Biochemist: What surface does this 72-residue minibinder cover on its target, a bacterial B12-binding domain-containing protein?

Target: MRVPKIIIGLFGIDQHEVGALAVSSLLRDAGMEIVYAGRYNTPESLLRIAVEEDADIIGISCHSWEYLDYAPELIGLVRSHGLDVAVVLGGSVITATDARLMEAAGAAAIFGPGDPPGAISDSMRRITQARRQSMRGSFQGLD

Starting binder: SEDDALFEAFKEMKYAEYGERIEVLRIEFLATDSEERKAEIQAKGRAIFREFKPFLKNDRAEFEVWKAETGQ

The predicted pose of the binder on its target:
């Protein structure tokens, strides 16, 4: 089975790349393929990258609050385009209340500063596996 | 190419301006345990982003206006 391919990026005016780069390194070390999208992304720019890369997950590192507007927009774009890429958030400014709001909006997982690295990588694997199985099912001869 | 370099410098200037305003708020947000204060800071941060948001979709047009206004 192909390893998970994950986009890691920051939305809008969020300039705090240290966390995003650390998570990228962590997931690469766990054997995953990372495409680093960097700063200044919009929902449209991340969707474009995810389509171009055939990514399993769009991961957003959140250290300012534009994700509260932009993550629901991105999730909406994914759905309206008939795509199955999962949206995951993590960061230092996500409160428990807002994590619940983002889950209700359709985020597949939310991580905070207290989440251990192994939990993050395990979640990425579970999300990828569940998504790929849901999307196409198991190998079947299809006409 | 001189125009391309000027555009990149303009973008960095705009991102730095808004990024500094957000950083002040982020430091205060992380320093407080007050849920009420966190909510206030978050509202301010979202307002700053919403002020900046048109630039993200129109950066070339914003640059052309800026050039005209500054004689660049």
């Amino acid at each position: 089975m192909r390893v998970p391919k994950i986009i890691i990026g920051l939305f809008g005016i969020d300039q705090h790349e240290v966390g995003a780069l650390a998570v990228s390194s962590l997931l690469r070390d766990a054997g995953m393929e990372i495409v680093y999208a960097g700063r200044y992304n919009t929902p449209e720019s991340l969707l474009r990258i995810a389509v171009e890369e055939d990514a399993d997950i769009i991961g957003i590192s959140c250290h300012s609050w534009e994700y509260l507007d932009y993550a629901p927009e991105l999730i909406g774009l994914v759905r309206s385009h008939g795509l199955d890429v999962a949206v995951v958030l993590g960061g230092s400014v996500i409160t428990a209340t807002d994590a619940r709001l983002m889950e209700a909006a359709g985020a597949a997982a939310i991580f905070g500063p207290g989440d251990p690295p192994g939990a993050i990588s395990d979640s990425m694997r579970r999300i990828t596996q569940a998504r790929r199985q849901s999307m196409r099912g198991s190998f079947q001869g299809l006409d | 190419s001189e125009d391309d370099a000027l555009f990149e410098a303009f973008k960095e200037m705009k991102y730095a301006e808004y990024g500094e305003r957000i950083e002040v708020l982020r430091i205060e947000f992380l320093a407080t345990d007050s849920e009420e204060r966190k909510a206030e800071i978050q509202a301010k941060g979202r307002a700053i982003f919403r002020e900046f948001k048109p630039f993200l979709k129109n950066d070339r047009a914003e640059f052309e206006v800026w050039k005209a206004e500054t004689g660049q």

Structural biologist: Two binder helices cover target loops bearing Ile13, His16, Trp65 and Val93, and a helical stretch bearing Asp69, Tyr70 and Glu73. All structures and binding effects here, however believable, are computed rather than measured.

Biochemist: The first round changes the binder by Glu8→Lys/Phe29→Trp/Leu30→Phe/Lys53→Arg. What happens?

Structural biologist: On the first helix, Glu8 has no steady partner, Phe29 touches target Trp65 and Val93, and Leu30 target Ser92. On the second, Lys53 meets target Tyr70 and Glu73. Predicted affinity increases, making this the baseline. Trp29 adds target Thr95 and Phe30 adds Val93, so the larger rings probably cover that loop better.

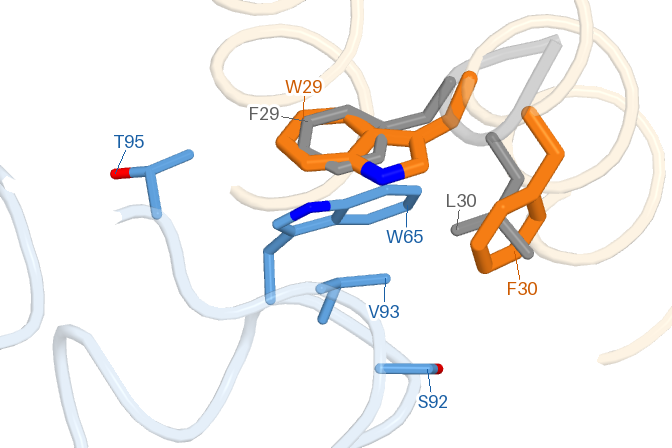
Phe29→Trp/Leu30→Phe, old side chains gray and new orange, beside target Trp65, Ser92, Val93 and Thr95 in blue. In every panel, a dashed line is a polar contact in that particular model; some don't hold up in repeat predictions, and the text doesn't count them.

Biochemist: And Ala16→Gly/Leu25→Ala/Gln42→Asn/Leu56→Ala?

Structural biologist: Ala16 grazes target Gln15, Leu25 touches target Trp65, Gln42 target Trp65, Leu68 and Asp98, and Leu56 target Tyr70. The set is expected to reduce affinity. Asn42 loses Leu68 and Ala56 loses Tyr70, suggesting that shorter side chains leave hydrophobic surface uncovered.

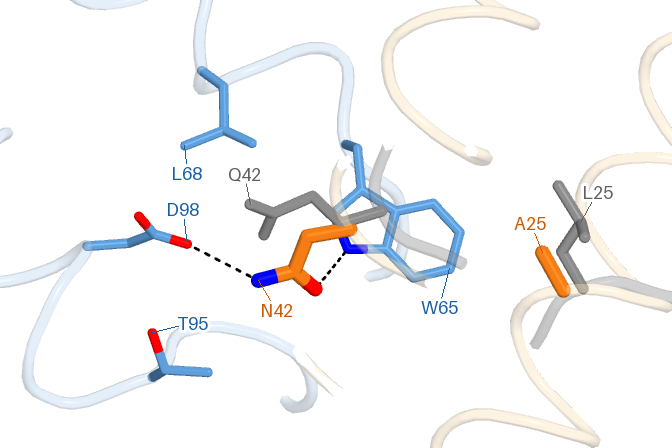
Gln42→Asn/Leu25→Ala near target Trp65, Leu68 and Asp98.

Biochemist: What about Glu12→Leu/Arg26→Leu/Phe30→Leu/Gln42→Lys?

Structural biologist: Glu12 pairs with target Arg39, Arg26 hydrogen-bonds to target His16 and His63, Phe30 covers target Ser92 and Val93, and Gln42 bonds to target Asp98. Predicted affinity is about unchanged. The leucines shed contacts, while Lys42 forms a salt bridge with Asp98 that may compensate.

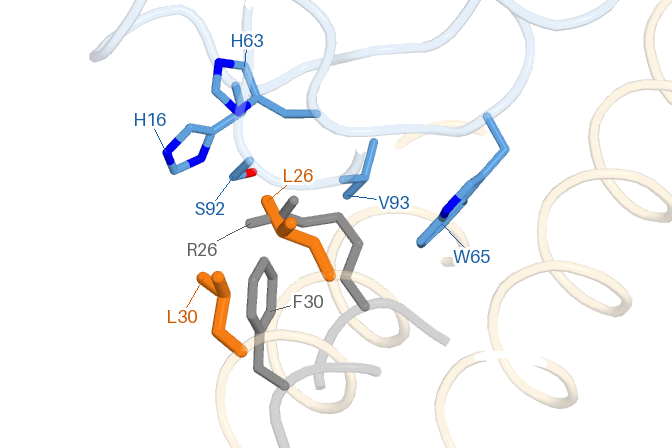
Arg26→Leu/Phe30→Leu near target His16, His63 and Ser92.

Biochemist: How does Glu12→Asp/Trp29→Val/Ile41→Val/Gln42→His fare?

Structural biologist: Glu12 pairs with target Arg39, and the other three surround target Trp65. Predicted affinity decreases sharply. His42 makes new hydrogen bonds, but Asp12 loses Arg39, and Val29 misses target Val93 and Thr95. Removing the broad ring is a likely cause.

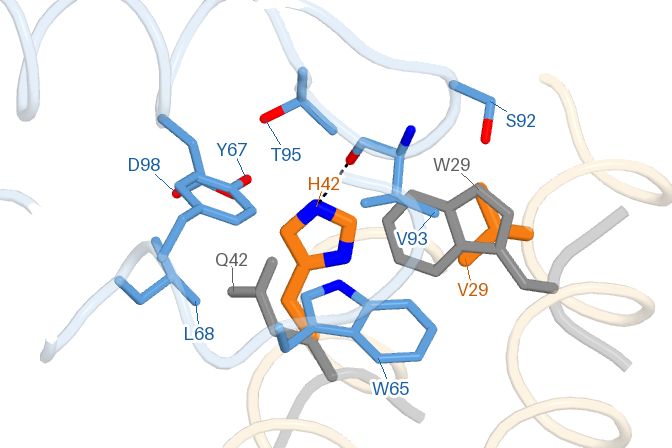
Gln42→His/Trp29→Val near target Trp65, Val93, Thr95 and Asp98.

Biochemist: And Glu12→Asp/Gly19→Phe/Arg46→Lys/Phe49→His?

Structural biologist: Glu12 and Arg46 pair with target Arg39 and Asp69 respectively, Gly19 brushes target Gln15, and Phe49 touches target Ile13, Glu66, Asp69 and Tyr70. The calculation is roughly indifferent. Lys46 loses its salt bridge and His49 covers less, perhaps offset by Phe19 settling against target Ile13, Gln15 and Tyr40.

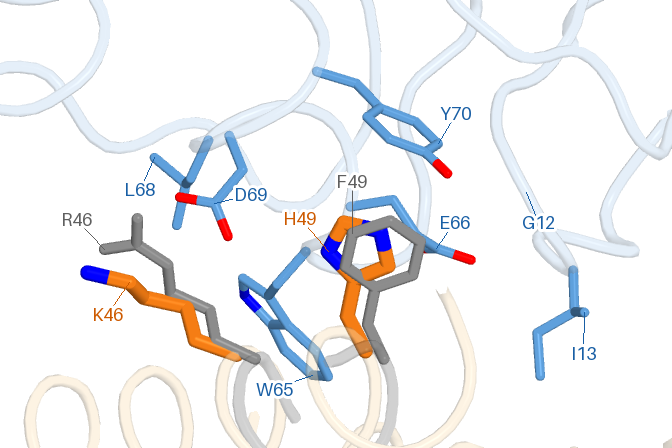
Phe49→His/Arg46→Lys near target Glu66, Asp69 and Tyr70.

Biochemist: What comes of Glu23→Leu/Trp29→His/Phe30→Gln/Arg53→Val?

Structural biologist: Glu23 hydrogen-bonds to target His16, both rings cover target Val93, and Arg53 meets target Tyr70 and Glu73. This is predicted to diminish binding. Of the new residues, only His29 stays in steady contact, so lost polar bonds and lost packing may both count.

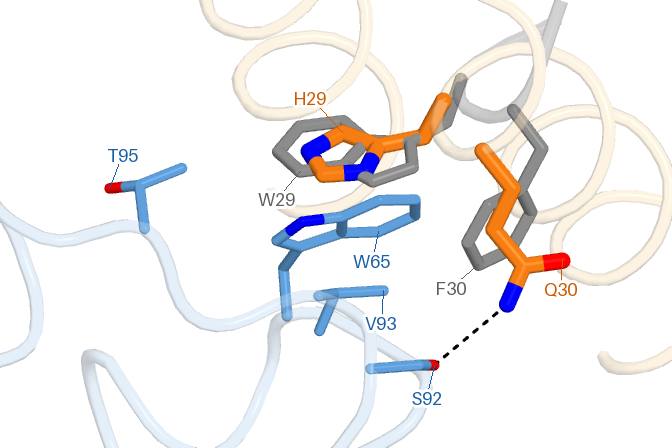
Trp29→His/Phe30→Gln near target Trp65, Ser92 and Val93.

Biochemist: And Tyr18→Gln/Phe49→His/Leu56→Val/Lys57→Arg?

Structural biologist: Tyr18 and Phe49 touch target Ile13, Leu56 touches target Tyr70, and Lys57 has no steady partner in this baseline. The calculation disfavors the set. Arg57 bridges to target Glu44 and Glu73, but thinner packing around Ile13 and Tyr70 seems to outweigh that.

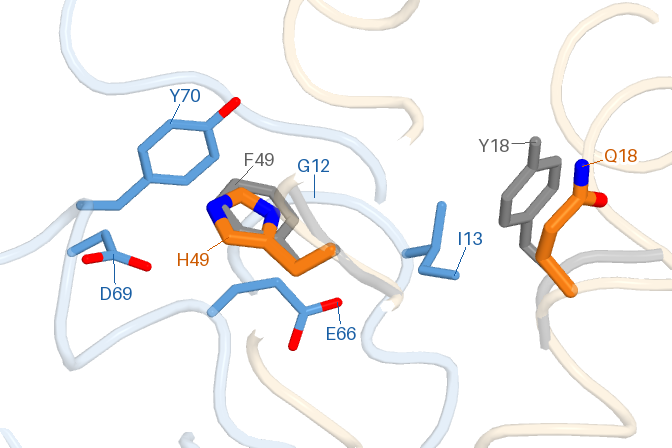
Phe49→His/Tyr18→Gln near target Ile13, Glu66 and Tyr70.

Biochemist: What does Tyr15→Met/Gly19→Val/Trp29→Ile/Arg53→Lys do?

Structural biologist: Binder Tyr15 and Gly19 lie by target Gln15, Trp29 spans target Trp65, Val93 and Thr95, and Arg53 pairs with target Glu73. It is expected to reduce affinity greatly. Lys53 keeps the pairing, but Met15 loses a backbone hydrogen bond and Ile29 retains only Trp65, again suggesting that the ring matters.

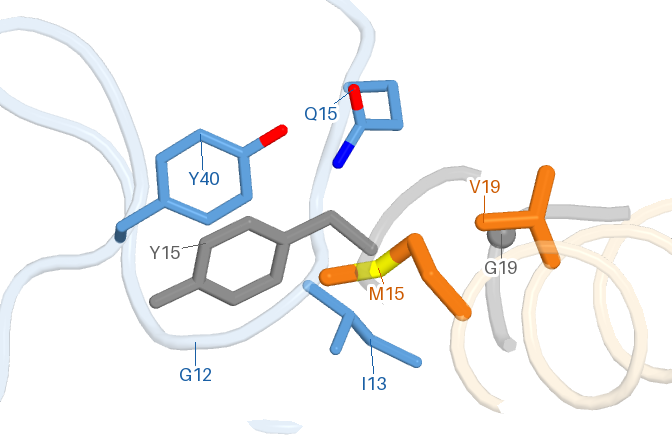
Tyr15→Met/Gly19→Val near target Ile13, Gln15 and Tyr40.

Biochemist: And Glu23→Asp/Arg26→His/Ile48→Gln/Phe52→Leu?

Structural biologist: Glu23 and Arg26 bond to target His16, while Phe52 rests on target Ile13 and Ile48 grazes it. Predicted affinity decreases. Asp23 and Leu52 keep their partners, but His26 loses the His16 hydrogen bond and target Trp65. A leucine there was tolerated earlier, so binder Tyr18 slipping off Ile13 may also matter.

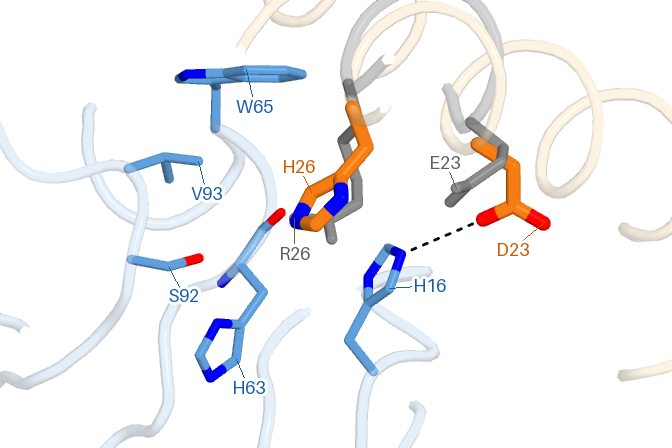
Arg26→His/Glu23→Asp near target His16, His63 and Trp65.

Biochemist: What about Met13→Glu/Gln42→Lys/Phe49→Val/Ala61→Val?

Structural biologist: Binder Met13 and Ala61 lack steady contacts, Gln42 bonds to target Asp98, and Phe49 touches target Ile13, Glu66, Asp69 and Tyr70. This round is predicted to boost binding and becomes the baseline. Val49 keeps Glu66 and Tyr70, Lys42 forms a salt bridge with Asp98, and binder Lys57 gains one with target Glu73. Better charge matching plausibly helps, though no change is isolated.

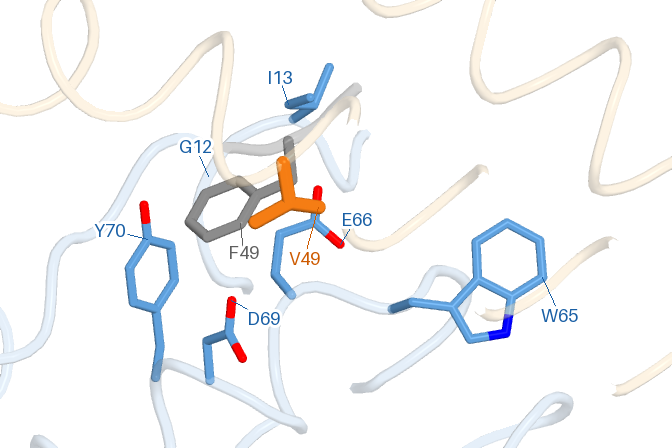
Phe49→Val near target Ile13, Glu66 and Tyr70.

Biochemist: From there, Leu25→Thr/Phe30→Ser/Arg53→Tyr/Lys57→Asn?

Structural biologist: Leu25 touches target Trp65 and Phe30 target Ser92 and Val93, while Arg53 and Lys57 share target Glu73, the lysine also reaching Glu44. Predicted affinity decreases. Thr25 and Tyr53 make hydrogen bonds, but these apparently cannot replace the salt bridges and the packing that Ser30 gives up.

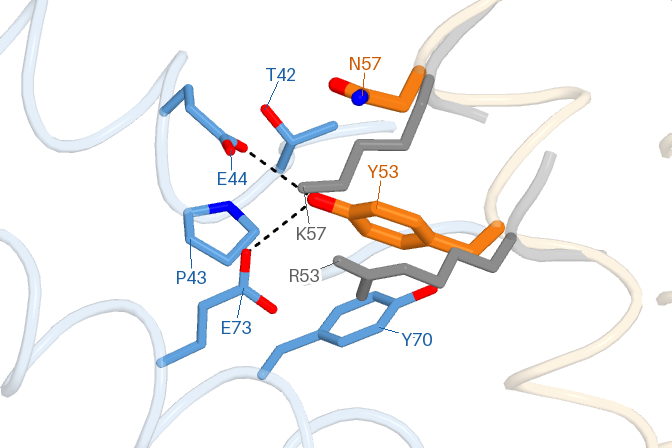
Arg53→Tyr/Lys57→Asn near target Glu44, Tyr70 and Glu73.

Biochemist: And Lys8→Glu/Ala43→Glu/Val49→Phe/Arg50→Lys?

Structural biologist: Lys8 and Ala43 have no steady partners, Val49 touches target Glu66 and Tyr70, and Arg50 pairs with target Asp69. The combination is disfavored by the calculation. Phe49 keeps both contacts, but binder Lys50 and Lys57 lose their salt bridges. Added negative charge may also suit this acidic surface poorly.

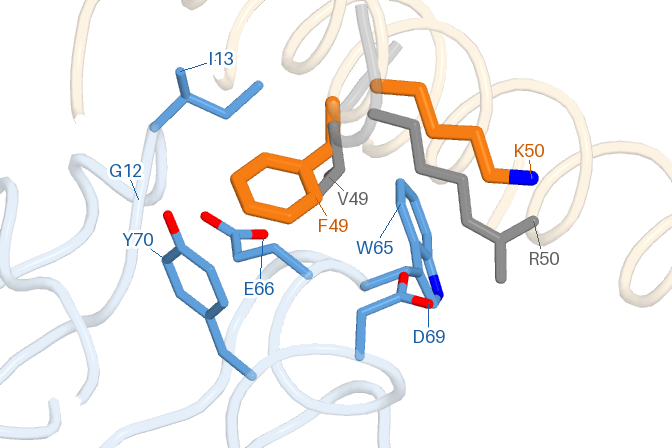
Val49→Phe/Arg50→Lys near target Glu66, Asp69 and Tyr70.

Biochemist: How about Tyr15→Trp/Glu23→Arg/Leu25→Met/Arg26→His?

Structural biologist: Tyr15 rests on target Tyr40 and Leu25 on target Trp65, while Glu23 and Arg26 hold target His16. These changes are expected to reduce affinity. Trp15 and Met25 still pack, but neither Arg23 nor His26 engages His16, a likely cost.

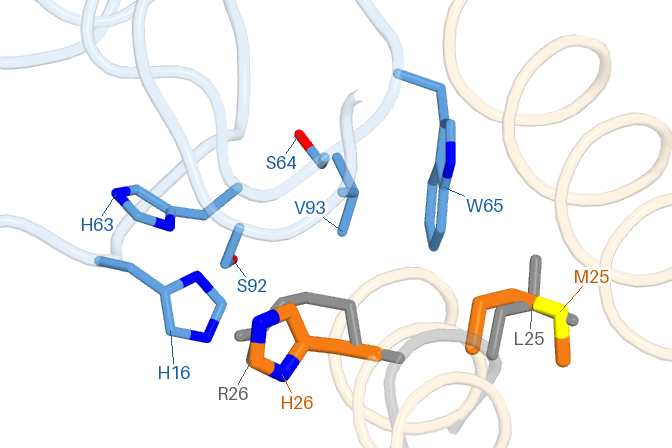
Arg26→His/Leu25→Met near target His16, His63 and Trp65.

Biochemist: And Glu23→Ala/Leu25→Phe/Arg50→Asp/Arg53→Lys?

Structural biologist: The old residues meet target His16, Trp65, Asp69 and Glu73, respectively. Predicted affinity decreases steeply. Asp50 puts a negative charge beside Asp69, probably turning attraction into repulsion, while Ala23 loses the hydrogen bond and Lys53 the salt bridge.

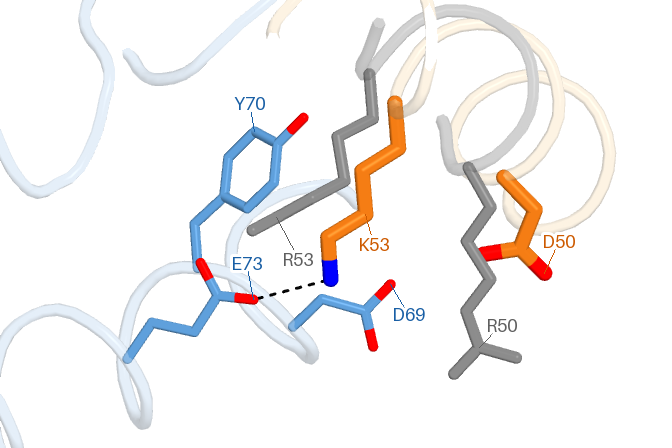
Arg53→Lys/Arg50→Asp near target Asp69, Tyr70 and Glu73.

Biochemist: What follows from Tyr15→Lys/Lys42→Tyr/Gly45→Tyr/Arg50→Phe?

Structural biologist: Tyr15 touches target Tyr40, Gly45 skims target Trp65, and Lys42 and Arg50 pair with target Asp98 and Asp69. The calculation strongly disfavors this. Both salt bridges vanish. Tyr45 adds contacts around Trp65, but its bulk may displace neighbors, since binder Ile22 and Leu25 leave that ring.

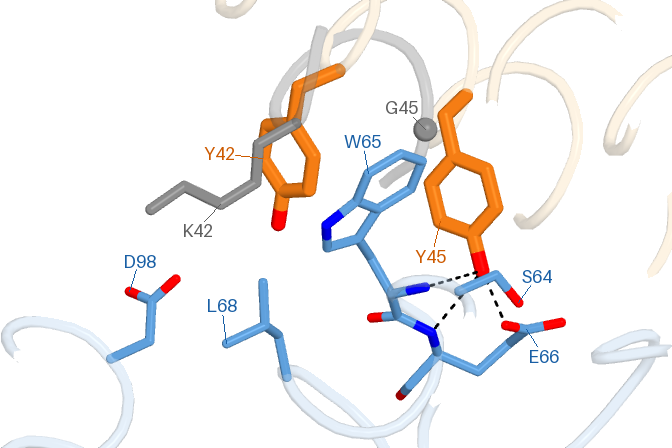
Lys42→Tyr/Gly45→Tyr near target Trp65, Glu66 and Asp98.

Biochemist: And Trp29→Met/Ile48→Val/Val49→Met/Leu56→Gln?

Structural biologist: Trp29 spans target Trp65, Val93 and Thr95, Ile48 grazes target Ile13, and Val49 and Leu56 share target Tyr70. This is predicted to diminish binding greatly. Gln56 gains hydrogen bonds, but Met49 loses Tyr70, and binder Met29 and Phe30 both leave the Val93 loop. Uncovering it probably contributes.

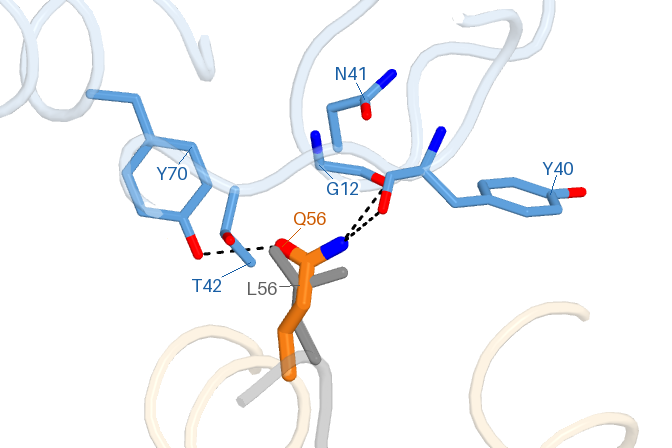
Leu56→Gln near target Gly12, Tyr40, Thr42 and Tyr70.

Biochemist: Which design comes out best overall?

Structural biologist: The calculation favors the baseline from round ten, which also carries the first round's changes: SEDDALFKAFKEEKYAEYGERIEVLRIEWFATDSEERKAEIKAKGRAIVREFRPFLKNDRVEFEVWKAETGQ

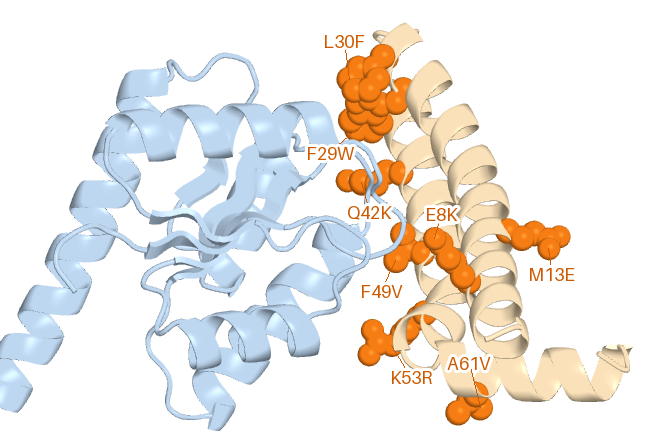
The final complex, with the target pale blue, the binder pale orange and side chains that differ from the start as orange spheres.

Biochemist: So what does this target want from a binder?

Structural biologist: The changes came in groups, so individual roles are inferred. On the binder's first helix, the predictions favor large aromatics, Trp29 and Phe30, over the target's Val93 loop, and hydrogen-bonding side chains at 23 and 26 for target His16. They favor hydrophobic cover of target Ile13 from binder positions 18, 22 and 52, of Trp65 from 25 and 41, and of Tyr70 from 49 and 56, with valine sufficient at 49. Along the second helix, they favor positive charges at 42, 46, 50, 53 and 57, facing target Asp98, Asp69, Glu73 and Glu44. They disfavor designs with a nonaromatic residue at 29, an acid at 50 or bulk at 45, and those that trade salt bridges and packing for extra hydrogen bonds.